The surface that this nanobody covers on Haze protective factor 1 is made mostly of β-strands, with a little loop at one side. It offers exposed backbone, hydrophobic side chains and several acidic groups.

Target sequence: MGVSTDRVSGTVEIDRSIFGIDESRRPGEPERPFWTDLPVDAGPVQVSHGTVLVRSEAQAHDVEVTLEMGAELSKPMGAEFELLGEWPYHSGSGDLVVCTIDGPEFSFAVPADSRFVLRVFRSGGASAAARFDELMGHQYPITGLEAYHFLFVPRA

Starting nanobody sequence: DVQLVESGGGLVQPGGSLRLSCAASGRDFSLYSMGWFRQAPGKAREFVVAINKKGRTLDAVSLEGRFTISRDNAKNTVYLQINSLRPEDTAVYYCASTSARDSPISDNEGFYAYWGQGTLVTVSS

The predicted pose of the binder on its target:
């Protein structure tokens, strides 16, 4: 039995411009990648029930990802962060897993069977594609292009 | 036998720095995720930081980046660098490892199958 924090941050190495948040599967449920039922080309963030799809502006790089549960941000966002949007979000299992095309990377716990307004913030989006083009083939890993903050605001 | 042994704890003054080590044995720990947790007297054990086999990390943001994990796979050893120590950092620090090779790193201690005995860090007030 463990104690979870209300905010974690990690780096994920993405490829093919996508990463996401999914939930752990119950035993016997078929495995479905987080991108299976969400339109990759419909914008930077797509959300359905317990699944989030993110399309980065750069093809392959290390992305800083912060997950936080709470009524407000615990620190002010820097001026370089923009709100990408807000969505209803429902977690059945409470075990949220940040995934890339290579599989699960890290997890973050929220209460099971919980509902949120999910707010997603990103820094670096406006310049990320151009900076990626400059660094590709010259630097590995490519870092510092984008950071994402996922805020799960509980609904009453 | 899988063993994790922490060392490097001790008494330090506020604002100081300390480096903890976790010597791992009994299997090739380069294939597994490793983490650091801590437990202050009378409190629940809490997540500090973890690192996967690729070197990617997951951090408790409330600790303000003062805690940095690293690994030296040639020595089968994981480190915790603690900077800007505060009295509230006084705790027993535990090293932990996942059971499965491809497990995601997590802030939930239930993901970790192997634990060390802990090393005490005391920050004088």
């Amino acid at each position: 039995m463990g104690v979870s924090t209300d905010r974690v941050s990690g780096t994920v190495e993405i490829d093919r411009s996508i990463f996401g948040i999914d939930e752990s599967r119950r035993p016997g449920e078929p495995e479905r990648p987080f991108w299976t039922d969400l339109p990759v080309d419909a914008g930077p963030v797509q959300v359905s029930h317990g699944t989030v799809l993110v399309r980065s502006e750069a093809q392959a790089h290390d992305v800083e990802v912060t997950l936080e549960m709470g009524a407000e941000l615990s620190k002010p966002m820097g001026a370089e962060f923009e709100l990408l949007g807000e969505w209803p979000y429902h977690s059945g299992s409470g075990d949220l897993v940040v995934c890339t095309i290579d599989g699960p990377e890290f997890s973050f716990a929220v209460p099971a069977d919980s509902r949120f307004v999910l707010r997603v913030f990103r820094s670096g989006g406006a310049s990320a594609a151009a900076r990626f083009d400059e660094l590709m083939g010259h630097q590995y890993p490519i870092t510092g292009l984008e950071a994402y903050h996922f805020l799960f605001v509980p609904r009453a | 036998d899988v063993q994790l042994v922490e060392s490097g704890g001790g008494l330090v003054q506020p604002g100081g720095s300390l480096r903890l080590s976790c010597a791992a044995s009994g299997r090739d720990f380069s294939l597994y995720s490793m983490g650091w947790f801590r437990q202050a007297p009378g409190k629940a054990r809490e997540f500090v930081v973890a690192i996967n086999k690729k070197g990617r990390t997951l951090d408790a943001v409330s600790l303000e980046g003062r805690f940095t994990i690293s690994r030296d796979n040639a020595k089968n050893t994981v480190y915790l660098q603690i900077n800007s120590l505060r009295p509230e950092d006084t705790a027993v620090y535990y090293c932990a490892s996942t059971s499965a090779r491809d497990s995601p790193i997590s802030d939930n201690e239930g993901f970790y199958a192997y634990w060390g005995q802990g090393t005490l860090v005391t920050v004088s007030s």

All structures and outcomes here come from computation, and none has been checked by experiment. Residues are numbered sequentially along each chain, without an antibody numbering scheme. Each step makes one replacement in the template, meaning the best design so far.

We begin with Phe111 to Gln in the binder's CDR3, where the aromatic ring rests against the target's Asp95. The predicted verdict is strongly beneficial. Gln111 only grazes Asp95, while the binder's Asn108 gains a contact with the target's Ala109. A hydrophobic ring is a poor companion for a carboxylate, so a polar side chain may relieve that mismatch and let the loop settle. This variant becomes the template.

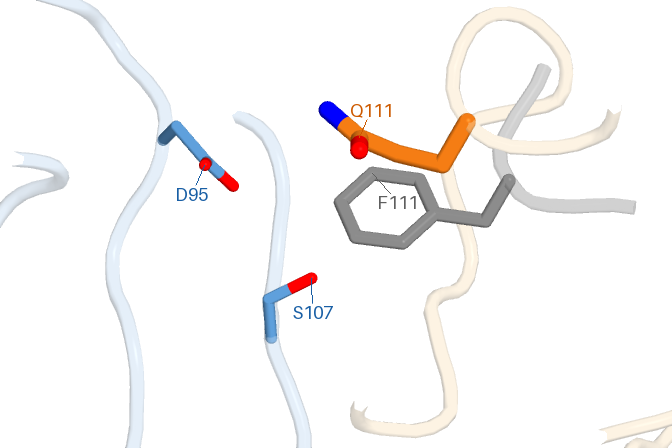
Phe111 to Gln beside the target's Asp95 and Ser107, with the old side chain in gray, the new one in orange and target residues in blue. In every panel, a dashed line is a polar contact in that particular model; a bond that most other predictions lack is treated as absent in the text.

Ser99 to Gly changes a CDR3 residue that has no lasting contact with the target. Compared with the template, the variant is predicted to keep about the same affinity. Glycine makes no steady contact either, which suggests that the serine side chain contributes little. The template keeps Ser99.

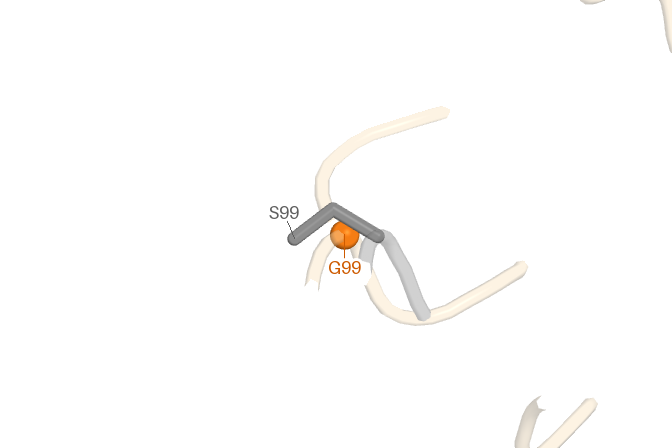
Ser99 to Gly, with no target residue near enough to be drawn.

Asn108 to Asp puts a charge on the CDR3 residue that now leans on the target's Ala109. With this replacement, the nanobody likely ranks far below the template as a binder. The model cannot place it confidently on the target, so there are no new contacts to read. The two side chains are nearly the same size, which points to the negative charge, or the loss of the amide's hydrogen bond donor, as the cause.

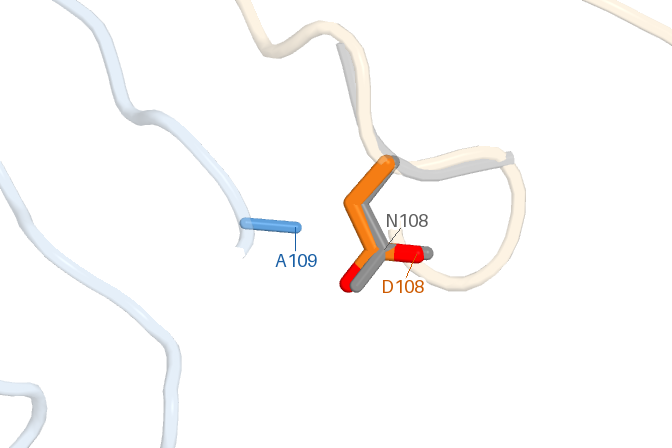
Asn108 to Asp, overlaid on the template's pose, with the target's Ala109.

In CDR2, Leu58 to Phe enlarges a side chain that nestles against the target's Val8 and Phe106. The result is a large loss of predicted affinity, and no reliable pose emerges. Both residues are hydrophobic, so shape is the likely issue: a broad, rigid ring may not fit the space that leucine fills.

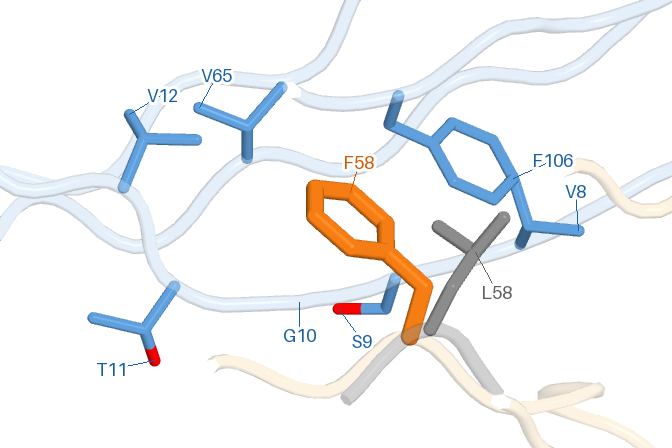
Leu58 to Phe among target residues including Val8, Val12, Val65 and Phe106.

Next door, Thr57 to Ala trims a binder residue that only brushes the target's Ser9, Gly10 and Thr11. As I read the prediction, this is a major setback for binding. The variant has no well-defined placement, and such light contacts do not explain so large an effect. Threonine's branched side chain favors an extended backbone and may help hold CDR2 in shape.

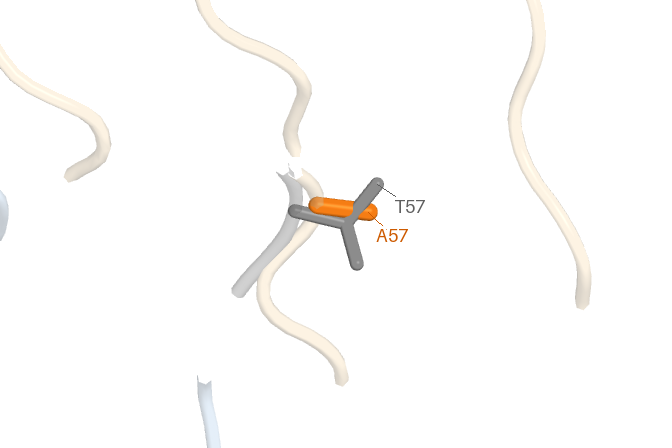
Thr57 to Ala, overlaid on the template's pose, with no target residue within drawing range.

Asn108 to Phe returns to the binder's contact with the target's Ala109, this time with an aromatic ring. The computed verdict is detrimental. Phe108 still lies against Ala109, so the contacts alone do not account for the decline. With both aspartate and phenylalanine faring worse, the position seems to suit a modest, neutral, polar side chain, and Asn108 stays.

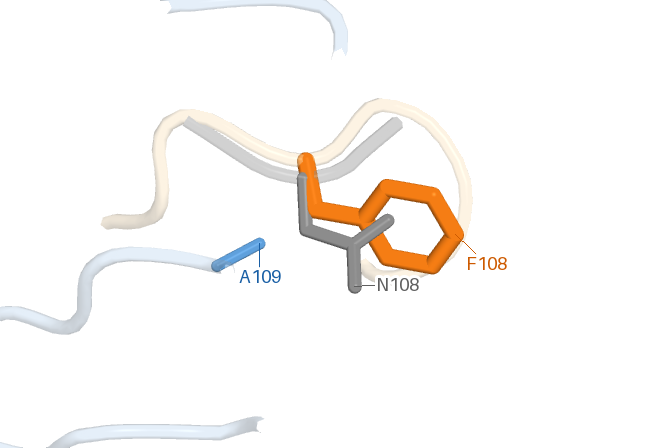
Asn108 to Phe next to the target's Ala109.

Ser106 to His alters a CDR3 residue that hydrogen-bonds to the target's Ser107. Relative to the template, it is predicted to reduce affinity sharply. Histidine keeps a hydrogen bond to Ser107, and the binder's Lys54 even gains a salt bridge with the target's Glu105, but Asn108 comes away from Ala109. The larger ring probably shifts the loop, and an added salt bridge need not make up for a poorer fit.

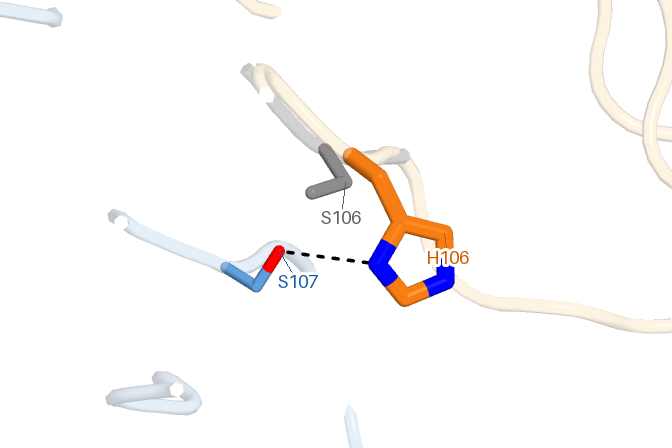
Ser106 to His beside the target's Ser107.

Arg56 to Tyr replaces the CDR2 residue that forms salt bridges with the target's Glu13 and Asp62. The variant is expected to rank well beneath the template as a binder, and its position on the target is uncertain. Tyrosine can donate a hydrogen bond, but it lacks the positive charge that presumably makes this acidic patch a good anchor.

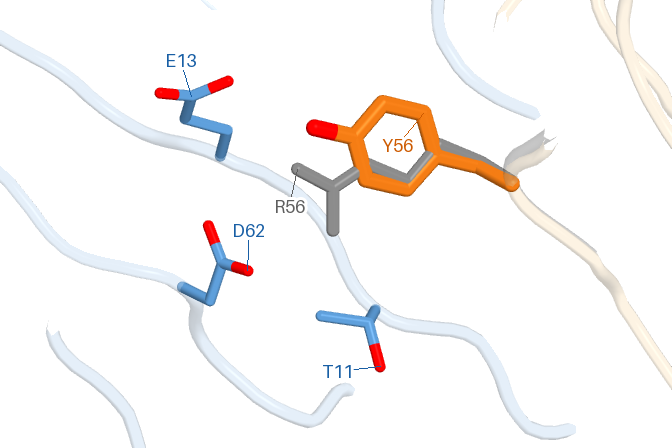
Arg56 to Tyr, overlaid on the template's pose, with the target's Thr11, Glu13 and Asp62.

Asp59 to Pro acts on a CDR2 residue whose backbone hydrogen-bonds to the backbone of the target's Ser9. Predicted affinity falls steeply, and the model settles on no convincing complex. Proline has no backbone NH and restricts the chain's angles, so it probably disrupts this strand-like pairing. A side chain can matter even when the contact runs through the main chain.

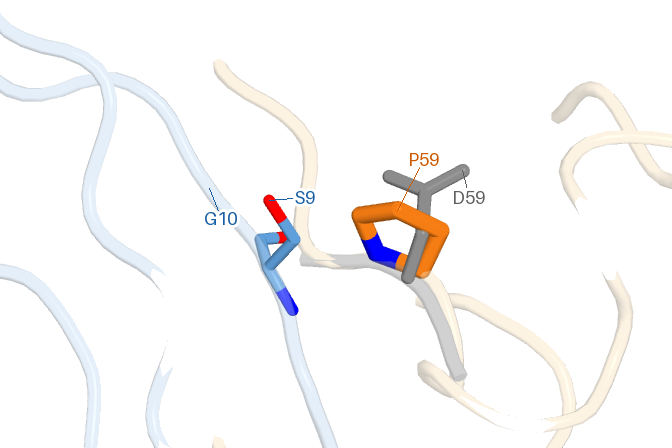
Asp59 to Pro, overlaid on the template's pose, with the target's Ser9 and Gly10.

Leu31 to Gly removes a side chain from the binder's CDR1, at a position with no steady hold on the target. To my eye, the prediction shows a clear gain for binding. Gly31 makes no steady contact either, so the interface offers no direct explanation. Glycine may let the nearby loops arrange themselves more favorably. The template now carries Gly31 along with Gln111.

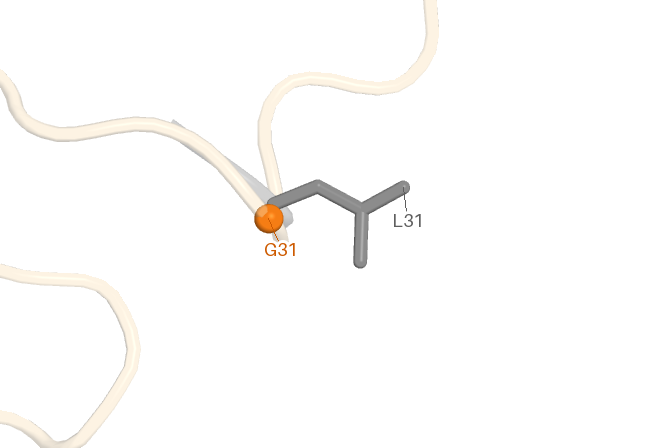
Leu31 to Gly, with no target residue close enough to appear.

Asp107 to Glu lengthens a CDR3 side chain by one methylene group. In the current template, the aspartate sits against the target's Thr5, Val8 and Phe108 and hydrogen-bonds to the backbone of Ala109. The modelled verdict is severely detrimental, with no trustworthy pose. The charge is unchanged, so reach is the likely problem: glutamate may overshoot the backbone partner or crowd its surroundings.

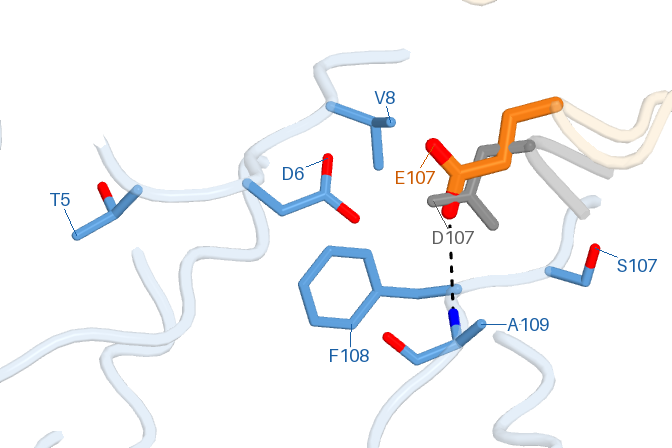
Asp107 to Glu near target residues including Thr5, Val8, Phe108 and Ala109.

Pro104 to Val changes the CDR3 proline that lies against the target's own Pro104, as well as its Glu105 and Phe106. Set against the template, this replacement is predicted to weaken binding greatly. The model finds no dependable way to dock the variant. Valine is similarly small and hydrophobic, so what goes missing is probably the ring's shape and its restraint on the backbone.

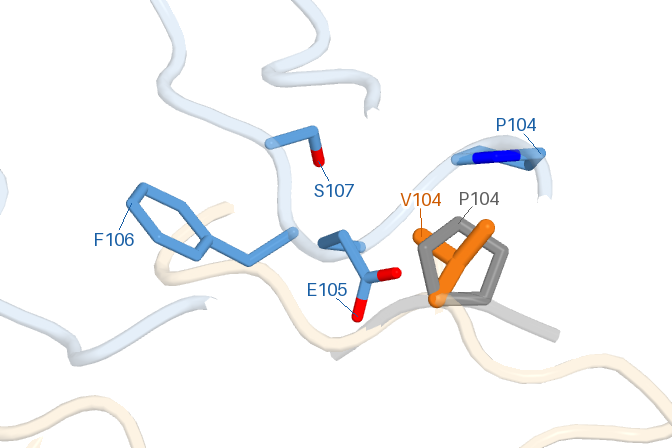
The binder's Pro104 to Val, overlaid on the template's pose, with the target's Pro104, Glu105, Phe106 and Ser107.

Ser106 to Asp revisits the binder's hydrogen bond to the target's Ser107, now with a carboxylate. This variant likely ranks far behind the template as a binder, and its pose is unresolved. Aspartate adds a charge right beside the binder's Asp107 and, like histidine, takes up more room than serine. Together the two results suggest a site suited to a small, neutral hydroxyl side chain.

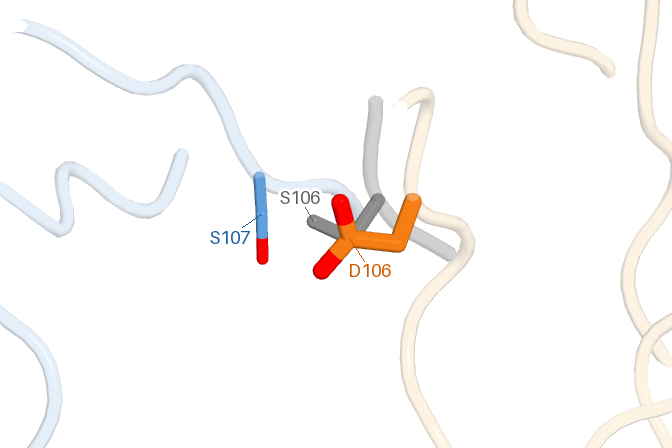
Ser106 to Asp beside the target's Ser107.

Pro104 to Asn puts a polar residue where the binder's proline meets the target's Pro104, Glu105 and Phe106. The outcome is a large drop in predicted affinity. Asn104 still touches Pro104 and Phe106 and adds a hydrogen bond to the Phe106 backbone, while the binder's Asp107 loses touch with the target's Thr5. Since hydrophobic and polar substitutes both fare badly, proline's rigid ring looks like the valuable feature.

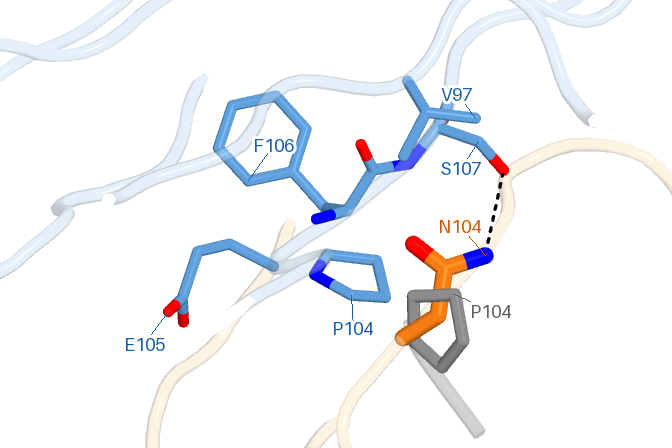
The binder's Pro104 to Asn, with the target's Val97, Pro104, Glu105, Phe106 and Ser107.

Arg56 to Lys keeps a positive charge on the binder residue that pairs with the target's Glu13 and Asp62. My reading is that this is a predicted loss for binding. Lysine retains the salt bridge to Asp62 but gives up the one to Glu13. The decline is milder than with tyrosine, which suggests that charge does part of the job and that arginine's broad guanidinium group is needed to span the acidic pair.

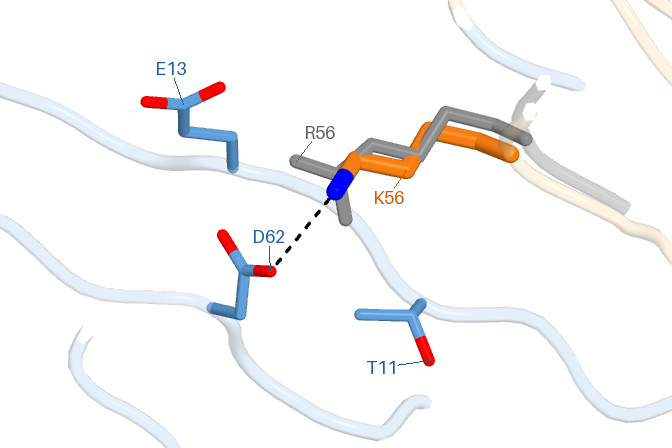
Arg56 to Lys facing the target's Thr11, Glu13 and Asp62.

Ile105 to Leu moves the branch point of a CDR3 side chain. The isoleucine rests on the target's Phe106, and its backbone hydrogen-bonds to the backbones of Glu105 and Ser107. The predicted verdict is heavily detrimental. Leucine keeps these contacts and adds a backbone hydrogen bond to Ser107, but the binder's Asp107 loses the target's Thr5 and Phe108 and its bond to the Ala109 backbone. The relocated branch may nudge the loop enough to unseat a residue farther along.

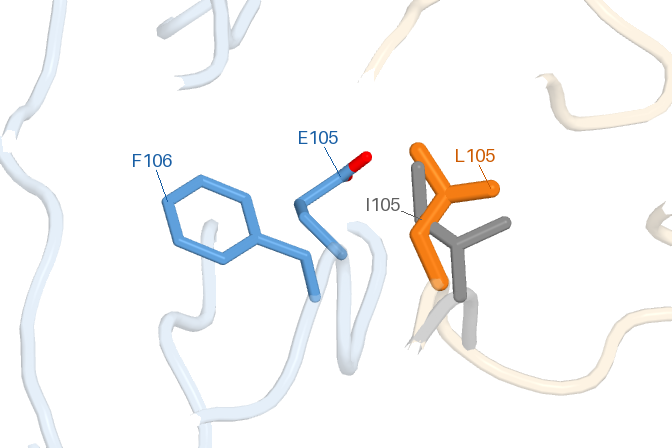
Ile105 to Leu beside the target's Glu105 and Phe106.

Ile105 to Met places an unbranched side chain at the same spot, where isoleucine touches the target's Phe106 and pairs with the Glu105 and Ser107 backbones. Compared with the template, it is predicted to enhance affinity greatly. Met105 keeps the Phe106 contact and the backbone bond to Ser107, though not the one to Glu105, so the list of contacts does not explain the gain. Flexible methionine may mold itself to the aromatic ring better than either branched residue, leaving Asp107 seated. Met105 joins the template.

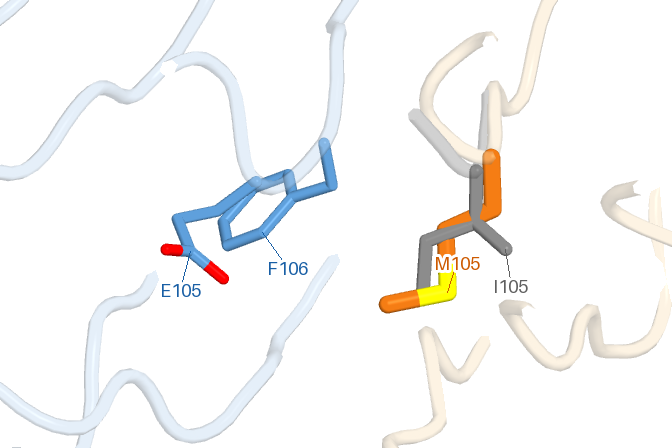
Ile105 to Met beside the target's Glu105 and Phe106.

Leu58 to Pro changes the CDR2 residue that fits against the target's Val8 and Phe106. The variant is expected to rank far below the template as a binder, and no credible pose is found. Proline shortens the side chain and may distort the backbone just before Asp59 pairs with the target's Ser9. Taken with the phenylalanine result, this suggests that leucine's size and shape matter, so it remains.

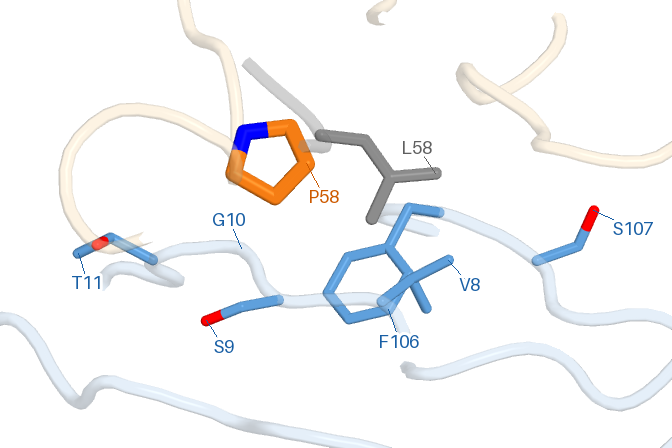
Leu58 to Pro, overlaid on the template's pose, with target residues including Val8, Ser9 and Phe106.

The best design overall carries Leu31 to Gly, Ile105 to Met and Phe111 to Gln. It is predicted to bind far better than the starting nanobody, and its interface is modelled with confidence.

Final nanobody sequence: DVQLVESGGGLVQPGGSLRLSCAASGRDFSGYSMGWFRQAPGKAREFVVAINKKGRTLDAVSLEGRFTISRDNAKNTVYLQINSLRPEDTAVYYCASTSARDSPMSDNEGQYAYWGQGTLVTVSS

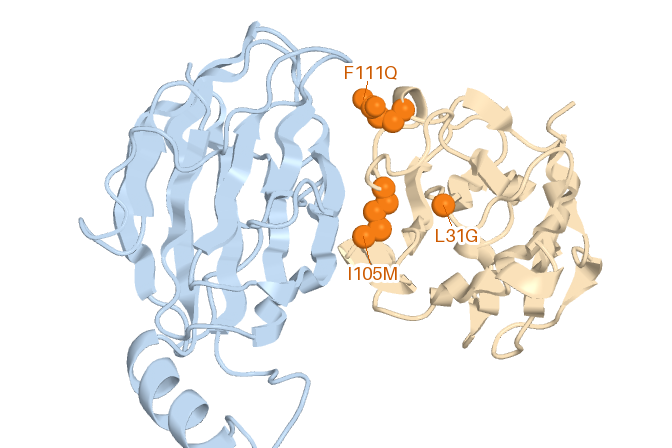
The whole final complex, with the target in pale blue, the binder in pale orange and the side chains that differ from the start as orange spheres.

The predictions favor a binder that pairs its backbone with two stretches of the target. Asp59 and Val61 bond to the main chain of the target's Ser9 and Arg7, while Met105 does the same at the target's Ser107. Hydrophobic side chains cover the target's Val8 and Phe106, with leucine preferred at binder position 58, proline at 104 and methionine at 105. The framework residues Phe47 and Val61 also touch Val8, though neither was varied.

Around this core, the favored polar residues are specific. Arginine at binder position 56 spans the target's Glu13 and Asp62, serine at 106 bonds to its Ser107, aspartate at 107 reaches the Ala109 backbone, and asparagine at 108 rests on Ala109. Threonine at 57, glycine at 31 and glutamine at 111 are also preferred, despite little or no direct contact.

The predictions argue against proline at binder positions 58 and 59, aromatic rings at 56, 58, 106, 108 and 111, and new negative charges at 106 and 108. They also caution against assuming that similar residues are interchangeable: lysine at 56, leucine at 105 and glutamate at 107 all look conservative, yet each lowers predicted affinity.